Q: The target is a cold-shock protein from Sphingomonas, and the binder is an antibody Fv.

Target sequence: MANFGKITTFDVAKGAGMIQPEKGGNPLRFERSALKWDRSDDPSADQRLTYDDGKDANGNACAVNVQPT

Starting design: VH: EVQLQESGPGLVQPSQSLSITCTVSGFSLTKSSIHWVRQSPGKGLEWLGVIDAYGDTTYNAAFISRLSISKDNSKSQVFFKMNSLQTNDTAIYFCVRRGGLLVPVVYWGQGTLVTVSA VL: DVLMTQTPLSLPVSLGDQASISCRSSQTYVDPDFPALLEWYLQKPGQSPKLLIYKTSNRASGVPDRFSGSGSGTDFTLKISRVEAADLGVYYCFQRWQLPYTFGGGTKLEIK

Predicted starting complex, target first:
């Protein structure tokens, strides 16, 4: 099952952002390294994306394999 | 100058569909998202959904079964359609431009009143 | 869904008074790098809402510094240090950290 979410925050200097799951629940942090796209542009406001559930180095939930729809 | 203008039918009978066109100027639909919000005396302000710059939509789950948002970038128009209206769908309907990931840029249309009456 | 509860429902003031409006959320999300996506809007009679505050405490462009936002967790506050006639209308808080996005019920700022 694909996870769908919406990005509303991305900080270029920190290389990190937040994805809001469409199914509800807490927003998920993601790092720029999780973005799987071949464009030079940053995400656009409210962009719908797919992602996988993951864990960061500290064991906290995050989004990985973040892709355009 | 950024402008958004909603154009709707005014009066709708119960069980009918509502169609509203949001015509925009001063920005590109390929670089902004358009949100839809309604305002009613009984429920106040309600967020209904959004269409992103790429044409993908996200809907409020309470409306997803009867709501469709689409757009035509070349005409600078966003289309809102809601099926199976009831009297409690009477509201002012707004389209809202949002841009910016760090510092939001937010512009509301003037709204269009839709009355659902038998 | 996140429920946003505003108090008071009506706030009568004299011009020049300080006004304080409360918004409480039924849940929150706290992140060390990203403040709560909590916004404040003013809707004047016959007009569309206009953004005053974003990300809890940041003033939107053109908003006078007598408006200030603060808060954390579930408790958020909008303060107006010296109310002017142009400030009268209905204030709404709005959360955008969790879908579906939700508004508070509104607080009417009006003259005594």
């Amino acid at each position: 099952m694909a996870n769908f979410g919406k990005i509303t925050t991305f900080d270029v200097a920190k290389g990190a952002g937040m994805i809001q799951p469409e199914k509800g629940g807490n927003p998920l942090r993601f790092e720029r390294s999780a973005l799987k796209w071949d464009r030079s542009d940053d995400p656009s406001a409210d962009q719908r994306l797919t992602y996988d559930d993951g864990k960061d180095a500290n064991g906290n939930a995050c989004a990985v394999n973040v892709q355009p729809t | 100058e950024v402008q958004l203008q909603e154009s709707g039918p005014g009066l709708v009978q119960p069980s009918q569909s509502l169609s509203i066109t949001c015509t925009v100027s001063g920005f590109s639909l390929t670089k902004s998202s358009i949100h839809w919000v309604r305002q009613s005396p009984g429920k106040g302000l309600e967020w209904l959904g959004v269409i992103d710059a790429y044409g993908d939509t996200t809907y409020n789950a309470a409306f997803i079964s009867r709501l469709s948002i689409s757009k035509d970038n070349s005409k600078s128009q966003v289309f809102f359609k809601m099926n199976s209206l009831q009297t409690n769908d009477t509201a002012i309907y707004f389209c809202v431009r949002r841009g910016g990931l760090l510092v939001p840029v937010v512009y509301w249309g003037q709204g269009t009143l839709v009355t659902v009456s038998a | 869904d996140v429920l946003m509860t505003q108090t008071p429902l009506s706030l009568p003031v004299s011009l020049g008074d300080q006004a304080s409006i409360s918004c409480r959320s039924s849940q929150t999300y706290v992140d060390p790098d990203f403040p709560a996506l909590l916004e404040w809007y003013l809707q004047k009679p016959g007009q569309s809402p206009k953004l005053l505050i974003y990300k809890t405490s940041n003033r939107a462009s053109g908003v006078p510094d007598r408006f200030s936002g603060s808060g954390s967790g579930t408790d958020f506050t909008l303060k107006i240090s010296r109310v002017e006639a142009a400030d009268l209308g209905v204030y709404y808080c709005f959360q955008r950290w969790q879908l579906p996005y939700t508004f508070g019920g509104g607080t009417k700022l009006e003259i005594k």

How does this design sit on the target?

A: All structures and binding outcomes here are computed predictions, not measurements. Numbering is sequential along each chain.

Heavy-chain S33 and H35 hydrogen-bond to target D46, while CDR-H2 covers target K6, E22, Q47 and R48. In CDR-H3, heavy-chain L101 lies against target T8 and the P43 to A45 loop. Light-chain F34 rests on the target's strands around M18, with nearby aspartates pairing with target K14 and R29. CDR-L3 gathers around target Q20, and light-chain R96 forms a salt bridge with target D46.

Q: The first mutant combines heavy-chain S33->A and Y54->V with light-chain Y101->F. What happens?

A: The serine hydrogen-bonds to target D46, the heavy-chain tyrosine leans on target Q47, and the light-chain tyrosine hydrogen-bonds to target Q20. Together the changes are predicted to impair binding greatly, and no reliable pose emerges. Losing two hydrogen-bonding hydroxyls may be responsible, though no change is tested separately.

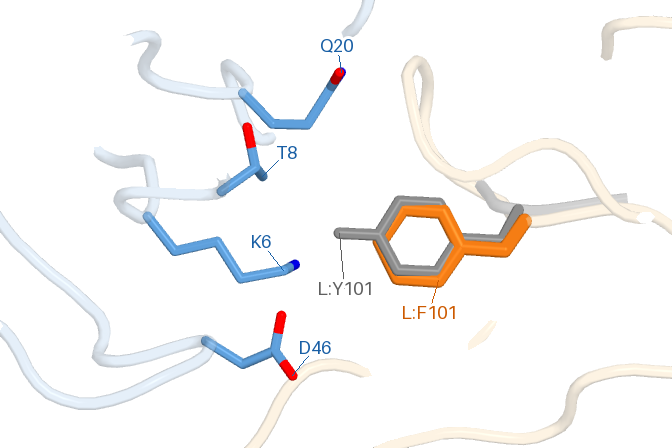
Light-chain Y101->F near target K6, T8, Q20 and D46, with the old side chain gray, the new one orange and target residues blue. Dashes in these pictures mark polar contacts in a single prediction; only those that persist from model to model count as bonds in the text.

Q: What about heavy-chain T58->N alone?

A: This CDR-H2 threonine touches and hydrogen-bonds to target K6 and E22. Asparagine is predicted to impair binding relative to the start. Its placement is uncertain, but giving up threonine's methyl group for a polar amide may cost useful packing.

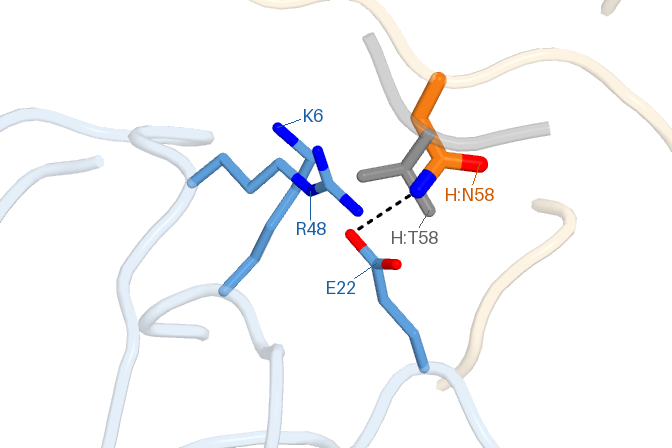
Heavy-chain T58->N beside target K6, E22 and R48.

Q: And heavy-chain S33->W and G99->Y with light-chain F34->Q?

A: The serine bonds to target D46, the glycine grazes target A45, and the phenylalanine covers target T9, D11 and A16 to M18. This mutant is predicted to impair binding severely, leaving no dependable model of the complex. Two large rings may crowd the interface, while glutamine gives up a broad nonpolar surface.

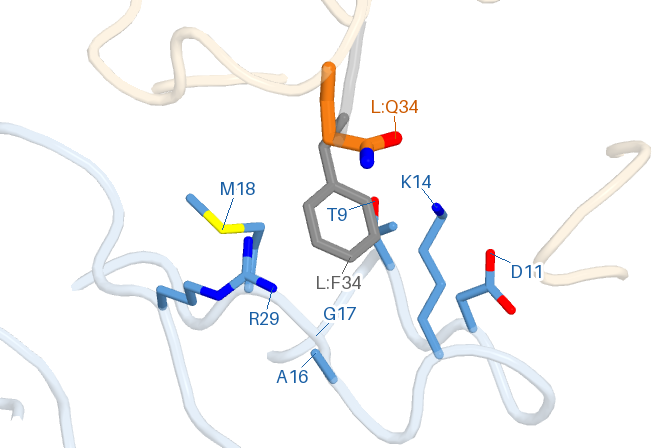
Light-chain F34->Q, laid onto the earlier pose, near target T9, A16 and M18.

Q: How does light-chain F34->Y fare?

A: The original CDR-L1 ring lies across that same patch, including target A16, G17 and M18. Adding a hydroxyl is predicted to impair binding. The new contacts are unclear, although the patch may lack room or a partner for a polar group.

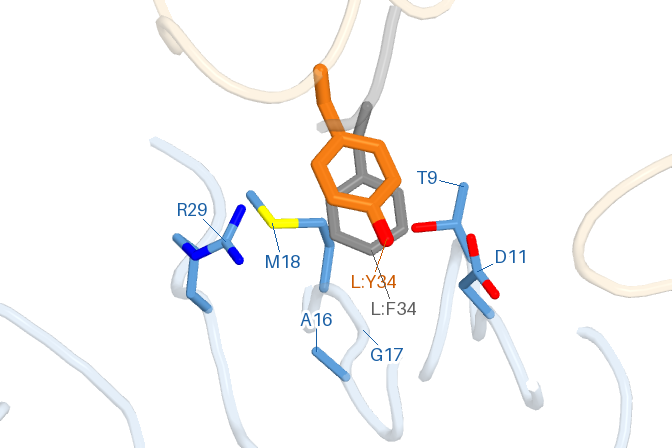
Light-chain F34->Y against target T9, A16, G17 and M18.

Q: What comes of heavy-chain S33->R, Y54->G and T58->S?

A: In order, the old residues meet target D46, Q47, and the K6 and E22 pair. The combination is predicted to impair binding sharply, with no settled pose. Plausibly arginine is too long for the serine's place, and the other changes strip packing surface from CDR-H2.

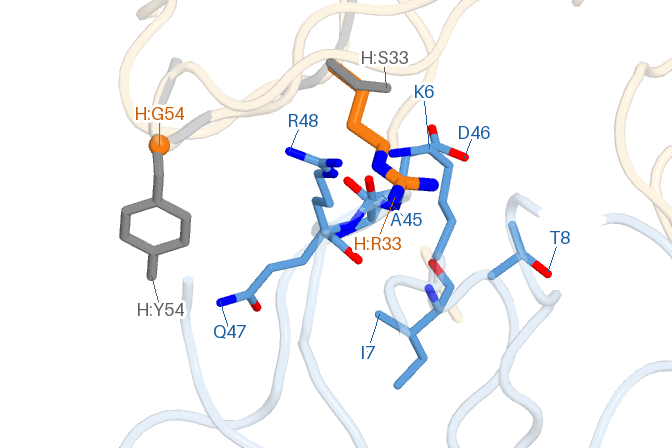
Heavy-chain S33->R and Y54->G, laid onto the earlier pose, near target D46, Q47 and R48.

Q: What does heavy-chain T58->I do?

A: It replaces the threonine that hydrogen-bonds to target K6 and E22. Isoleucine is predicted to improve binding, so this mutant replaces the start as the running best. It nestles against target K6, E22 and R48, whose charged tips sit on hydrocarbon stems that probably suit a nonpolar neighbour. Elsewhere, heavy-chain L101 reaches target F10, while light-chain salt bridges to target K14 and D46 disappear.

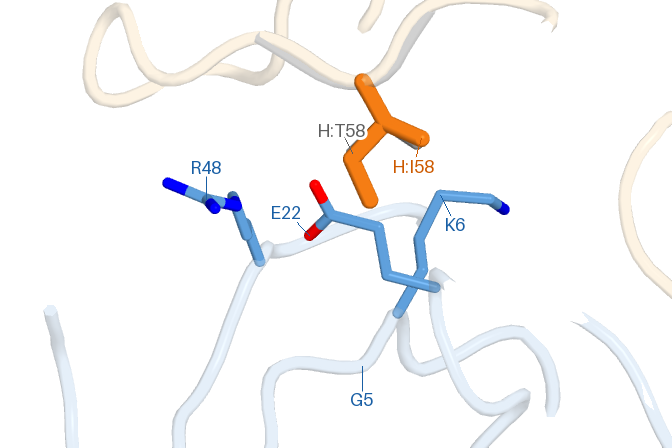
Heavy-chain T58->I among target G5, K6, E22 and R48.

Q: On that background, what about light-chain Q98->T, L99->N and Y101->Q?

A: In CDR-L3, the glutamine touches target G25, the leucine lies against target K6 and Q20, and the tyrosine hydrogen-bonds to those two. The set is predicted to improve binding, and all three changes carry forward.

Light-chain T98 and N99 now hydrogen-bond to the target backbone at G25 and E22 respectively, while light-chain Q101 keeps the bond to target K6. Heavy-chain L101 and light-chain K55 also gain bonds to target T9. Compact polar side chains seem suited to this target loop's exposed backbone, but the credit belongs to the group.

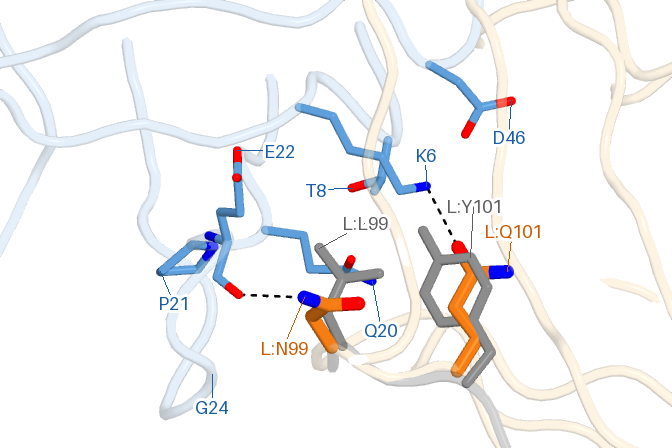
Light-chain L99->N and Y101->Q near target K6, Q20 and E22.

Q: Suppose heavy-chain S33->Y and A53->G come with light-chain D33->G?

A: The serine holds target D46, the alanine brushes target S44, and the aspartate pairs with target R29 and bonds through its backbone to target K14. These changes are predicted to impair binding greatly. The antibody adopts a different pose, with heavy-chain Y33 against target N26 and P27, which suggests the ring cannot fit at the original site.

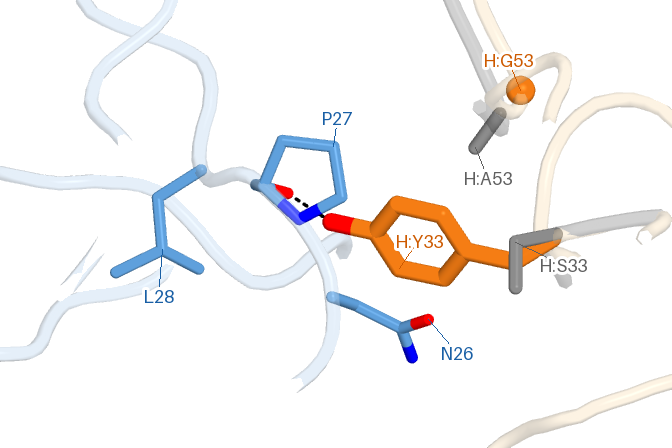
Heavy-chain S33->Y and A53->G near target N26, P27 and L28, with the old binder laid onto the new pose.

Q: And heavy-chain S33->I and Y54->F with light-chain N99->H?

A: Beforehand, these contact target D46, Q47, and Q20 and E22 respectively. The mutant is predicted to impair binding heavily and cannot be placed with confidence. Lost hydrogen bonds to target D46 and the E22 backbone are possible causes.

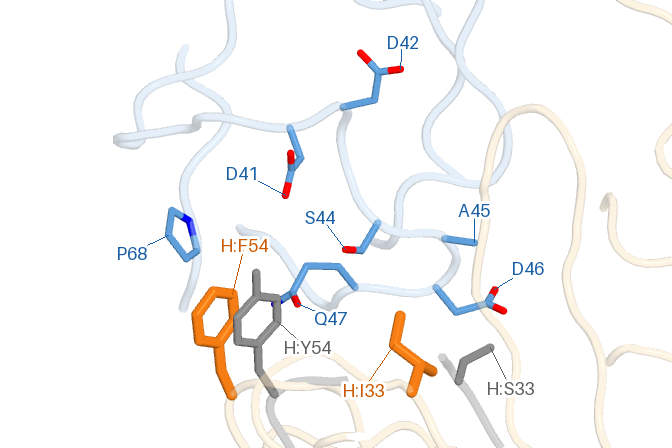
Heavy-chain S33->I and Y54->F near target A45, D46 and Q47.

Q: What follows from heavy-chain G99->A and L102->D with light-chain P32->Q?

A: In CDR-H3, the glycine skims target A45 and the leucine rests on target D11. The CDR-L1 proline has no consistent contact. Together the changes are predicted to improve binding, and all join the running best.

The local contacts do not explain why: alanine still only skims, glutamine finds no steady partner, and aspartate sits near the like-charged target D11. The benefit may be indirect, since light-chain F34 gains packing against target D11 and K14, and light-chain Q101 gains a bond to target Q20.

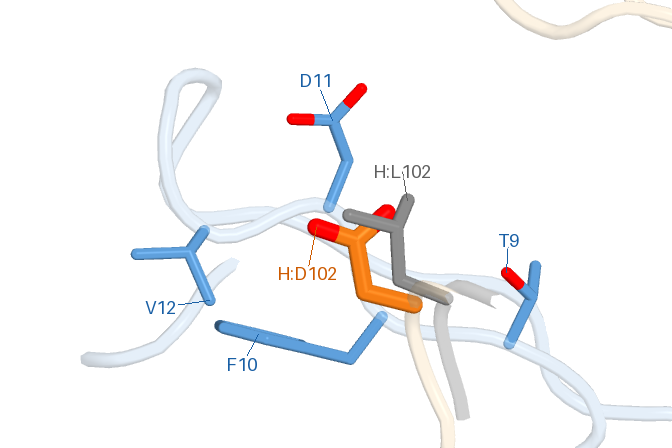
Heavy-chain L102->D beside target T9, F10, D11 and V12.

Q: How about heavy-chain I58->E with light-chain Y29->Q and R96->Y?

A: The isoleucine touches target K6, E22 and R48, and the tyrosine lies on target P27. The arginine, though close to the positive target K6, again pairs with target D46 and bonds to the target's T8 backbone. Replacing all three is predicted to impair binding severely. No trustworthy pose results, perhaps because two packing contacts and a salt bridge are disturbed at once.

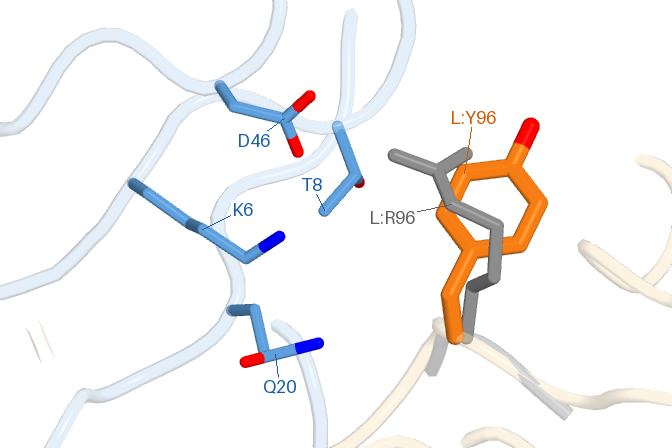
Light-chain R96->Y, laid onto the earlier pose, near target K6, T8, Q20 and D46.

Q: And heavy-chain I58->K and L101->Y with light-chain Y29->D?

A: The isoleucine and tyrosine make the contacts just described. The leucine sits among target I7, T9, F10 and P43 to A45, its backbone bonding to target T9 and F10. This combination is predicted to impair binding greatly, and its pose is unresolved. Tyrosine may overfill the leucine's site, and both new charges replace packing residues.

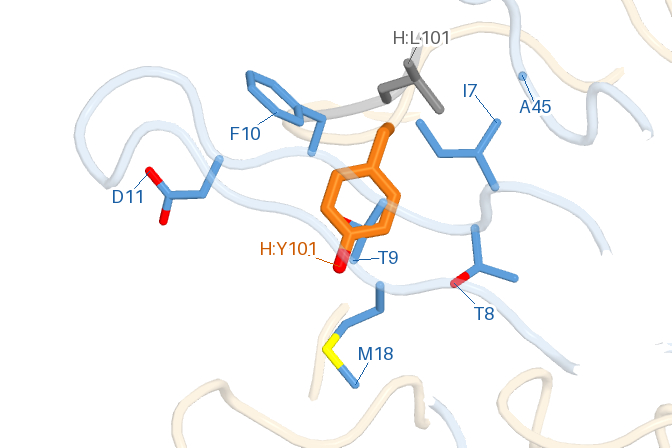
Heavy-chain L101->Y, laid onto the earlier pose, near target I7, T9, F10 and A45.

Q: What happens with heavy-chain A99->K and G100->E plus light-chain R96->L?

A: Both heavy-chain residues lightly brush target A45, while the arginine links target D46 and the T8 backbone. The changes are predicted to impair binding by a wide margin. Light-chain L96 keeps only its backbone bond to target Q20, neither new charge finds a target partner, and heavy-chain L101 loses its bonds to target T9 and F10. Both the missing arginine and a disturbed CDR-H3 could contribute.

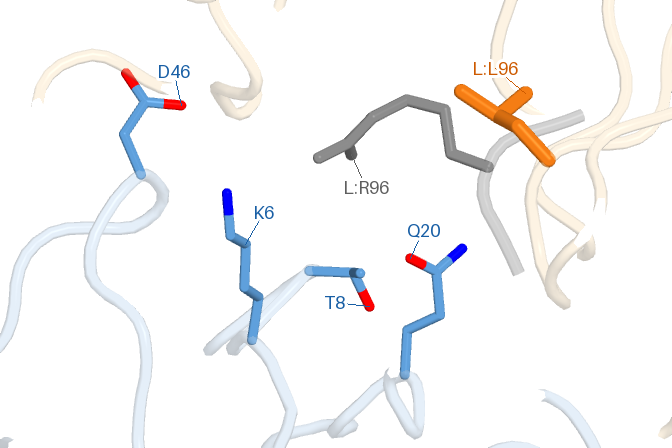
Light-chain R96->L near target K6, T8, Q20 and D46.

Q: What of heavy-chain H35->S and Y54->F with light-chain F34->G?

A: The histidine bonds to target D46, the tyrosine meets target Q47, and the phenylalanine spans the patch around target M18. The mutant is predicted to impair binding drastically, with no clear docking arrangement. Serine may be too short to replace the histidine's bond, and glycine would leave the patch uncovered.

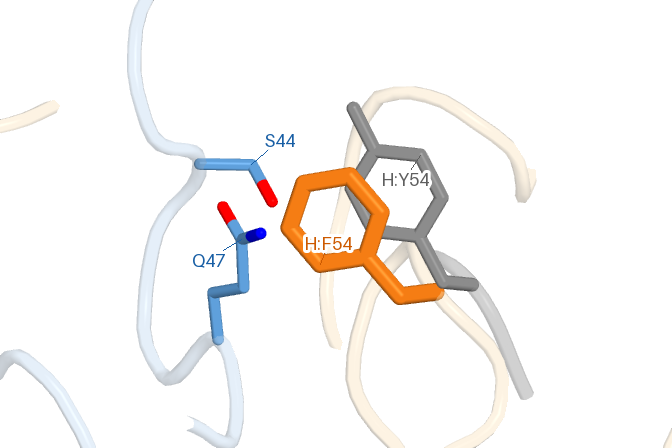
Heavy-chain Y54->F, laid onto the earlier pose, beside target S44 and Q47.

Q: And light-chain T98->N by itself?

A: The threonine hydrogen-bonds to the backbone of target G25. Asparagine is predicted to leave binding about the same, so the running best keeps threonine. The new residue touches target G25 and preserves that bond, suggesting either small polar side chain can serve.

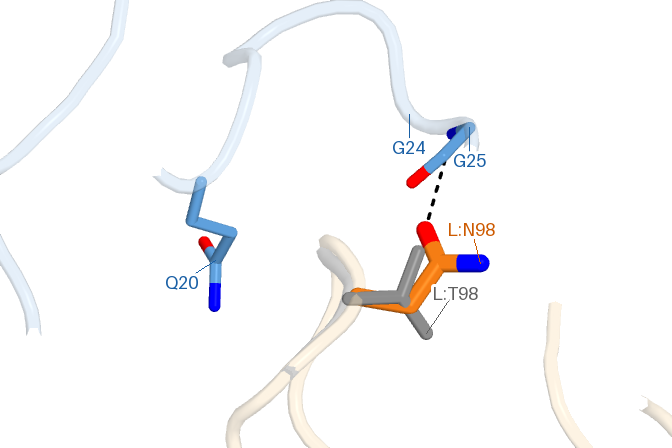
Light-chain T98->N near target Q20, G24 and G25.

Q: How does heavy-chain I58->R compare?

A: Isoleucine sits between target K6, E22 and R48. Arginine there is predicted to impair binding greatly. It bonds to the backbone of target D46 but approaches the positive target R48, and light-chain Q101 loses its bond to target Q20. Repulsion and lost packing probably outweigh the new bond.

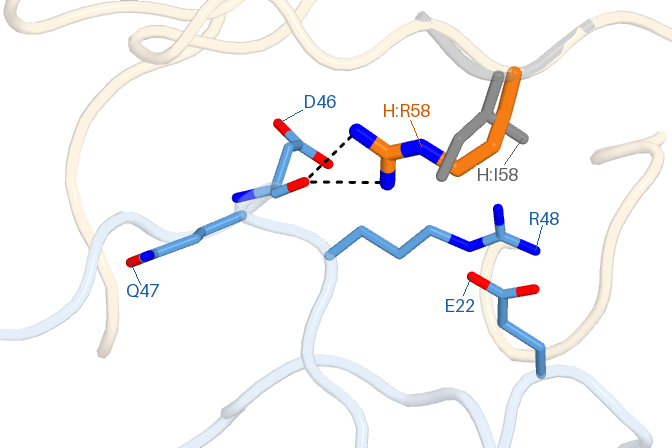
Heavy-chain I58->R near target E22, D46 and R48, with the old binder laid onto the new pose.

Q: What about the opposite charge, heavy-chain I58->E?

A: The same packing against target K6, E22 and R48 is involved. Glutamate, too, is predicted to impair binding severely. It forms a salt bridge with target K6, but light-chain Q101 loses its bond to that lysine, and light-chain T98 releases target G25. The new pair may compete with an existing network while sacrificing nonpolar contact.

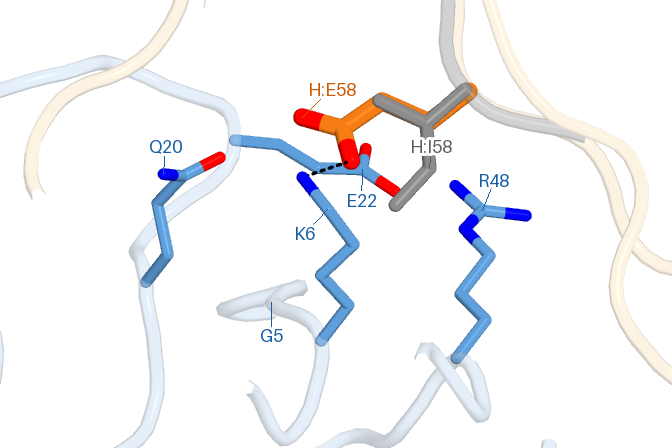
Heavy-chain I58->E near target K6, Q20, E22 and R48.

Q: And heavy-chain S33->R alone?

A: This CDR-H1 serine touches and hydrogen-bonds to target D46. The single change is predicted to impair binding greatly, and no convincing pose forms. Although arginine complements aspartate's charge, the site probably needs a short hydrogen-bond donor.

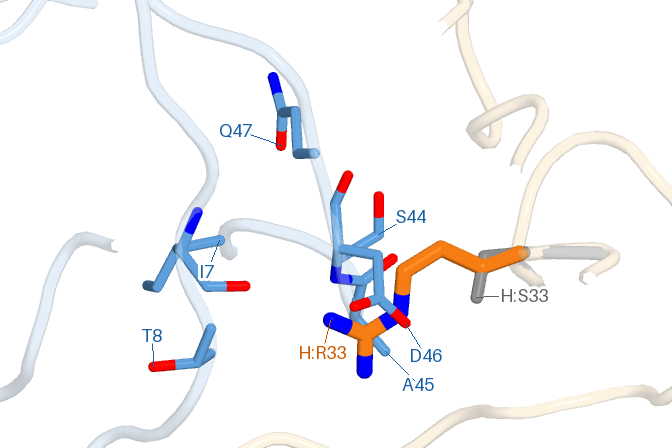
Heavy-chain S33->R, laid onto the earlier pose, near target A45, D46 and Q47.

Q: Which design comes out best overall?

A: The one carrying heavy-chain T58->I, G99->A and L102->D with light-chain P32->Q, Q98->T, L99->N and Y101->Q. It is predicted to improve binding greatly over the start, and its interface is modelled with confidence.

Final design: VH: EVQLQESGPGLVQPSQSLSITCTVSGFSLTKSSIHWVRQSPGKGLEWLGVIDAYGDTIYNAAFISRLSISKDNSKSQVFFKMNSLQTNDTAIYFCVRRAGLDVPVVYWGQGTLVTVSA VL: DVLMTQTPLSLPVSLGDQASISCRSSQTYVDQDFPALLEWYLQKPGQSPKLLIYKTSNRASGVPDRFSGSGSGTDFTLKISRVEAADLGVYYCFQRWTNPQTFGGGTKLEIK

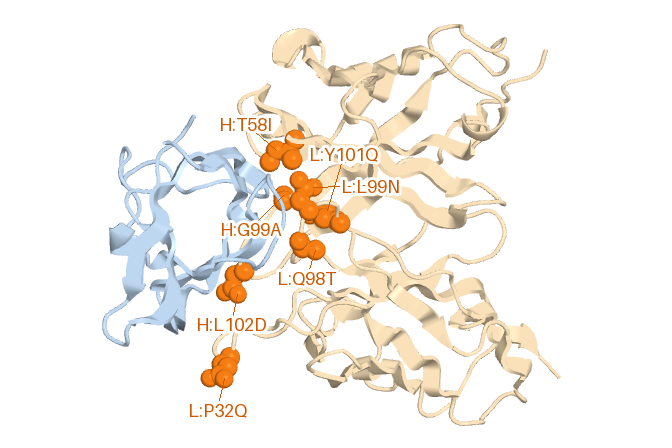
The whole final complex, with the target pale blue, the binder pale orange and side chains that differ from the start as orange spheres.

Q: So what does this target want from a binder?

A: The predictions favor a branched nonpolar side chain at heavy-chain 58, against target K6, E22 and R48, and a small hydrogen-bond donor at heavy-chain 33, facing target D46. They prefer phenylalanine to tyrosine at light-chain 34, and accept threonine or asparagine at light-chain 98 for the backbone of target G25.

From grouped changes, and so less certainly, they favor heavy-chain H35 and light-chain R96 around target D46, leucine at heavy-chain 101 beside target T9 and F10, and amides at light-chain 99 and 101 for target K6, Q20 and E22.

They argue against bulk at heavy-chain 33, removing the ring at light-chain 34, and either charge at heavy-chain 58, even though oppositely charged target residues lie close by.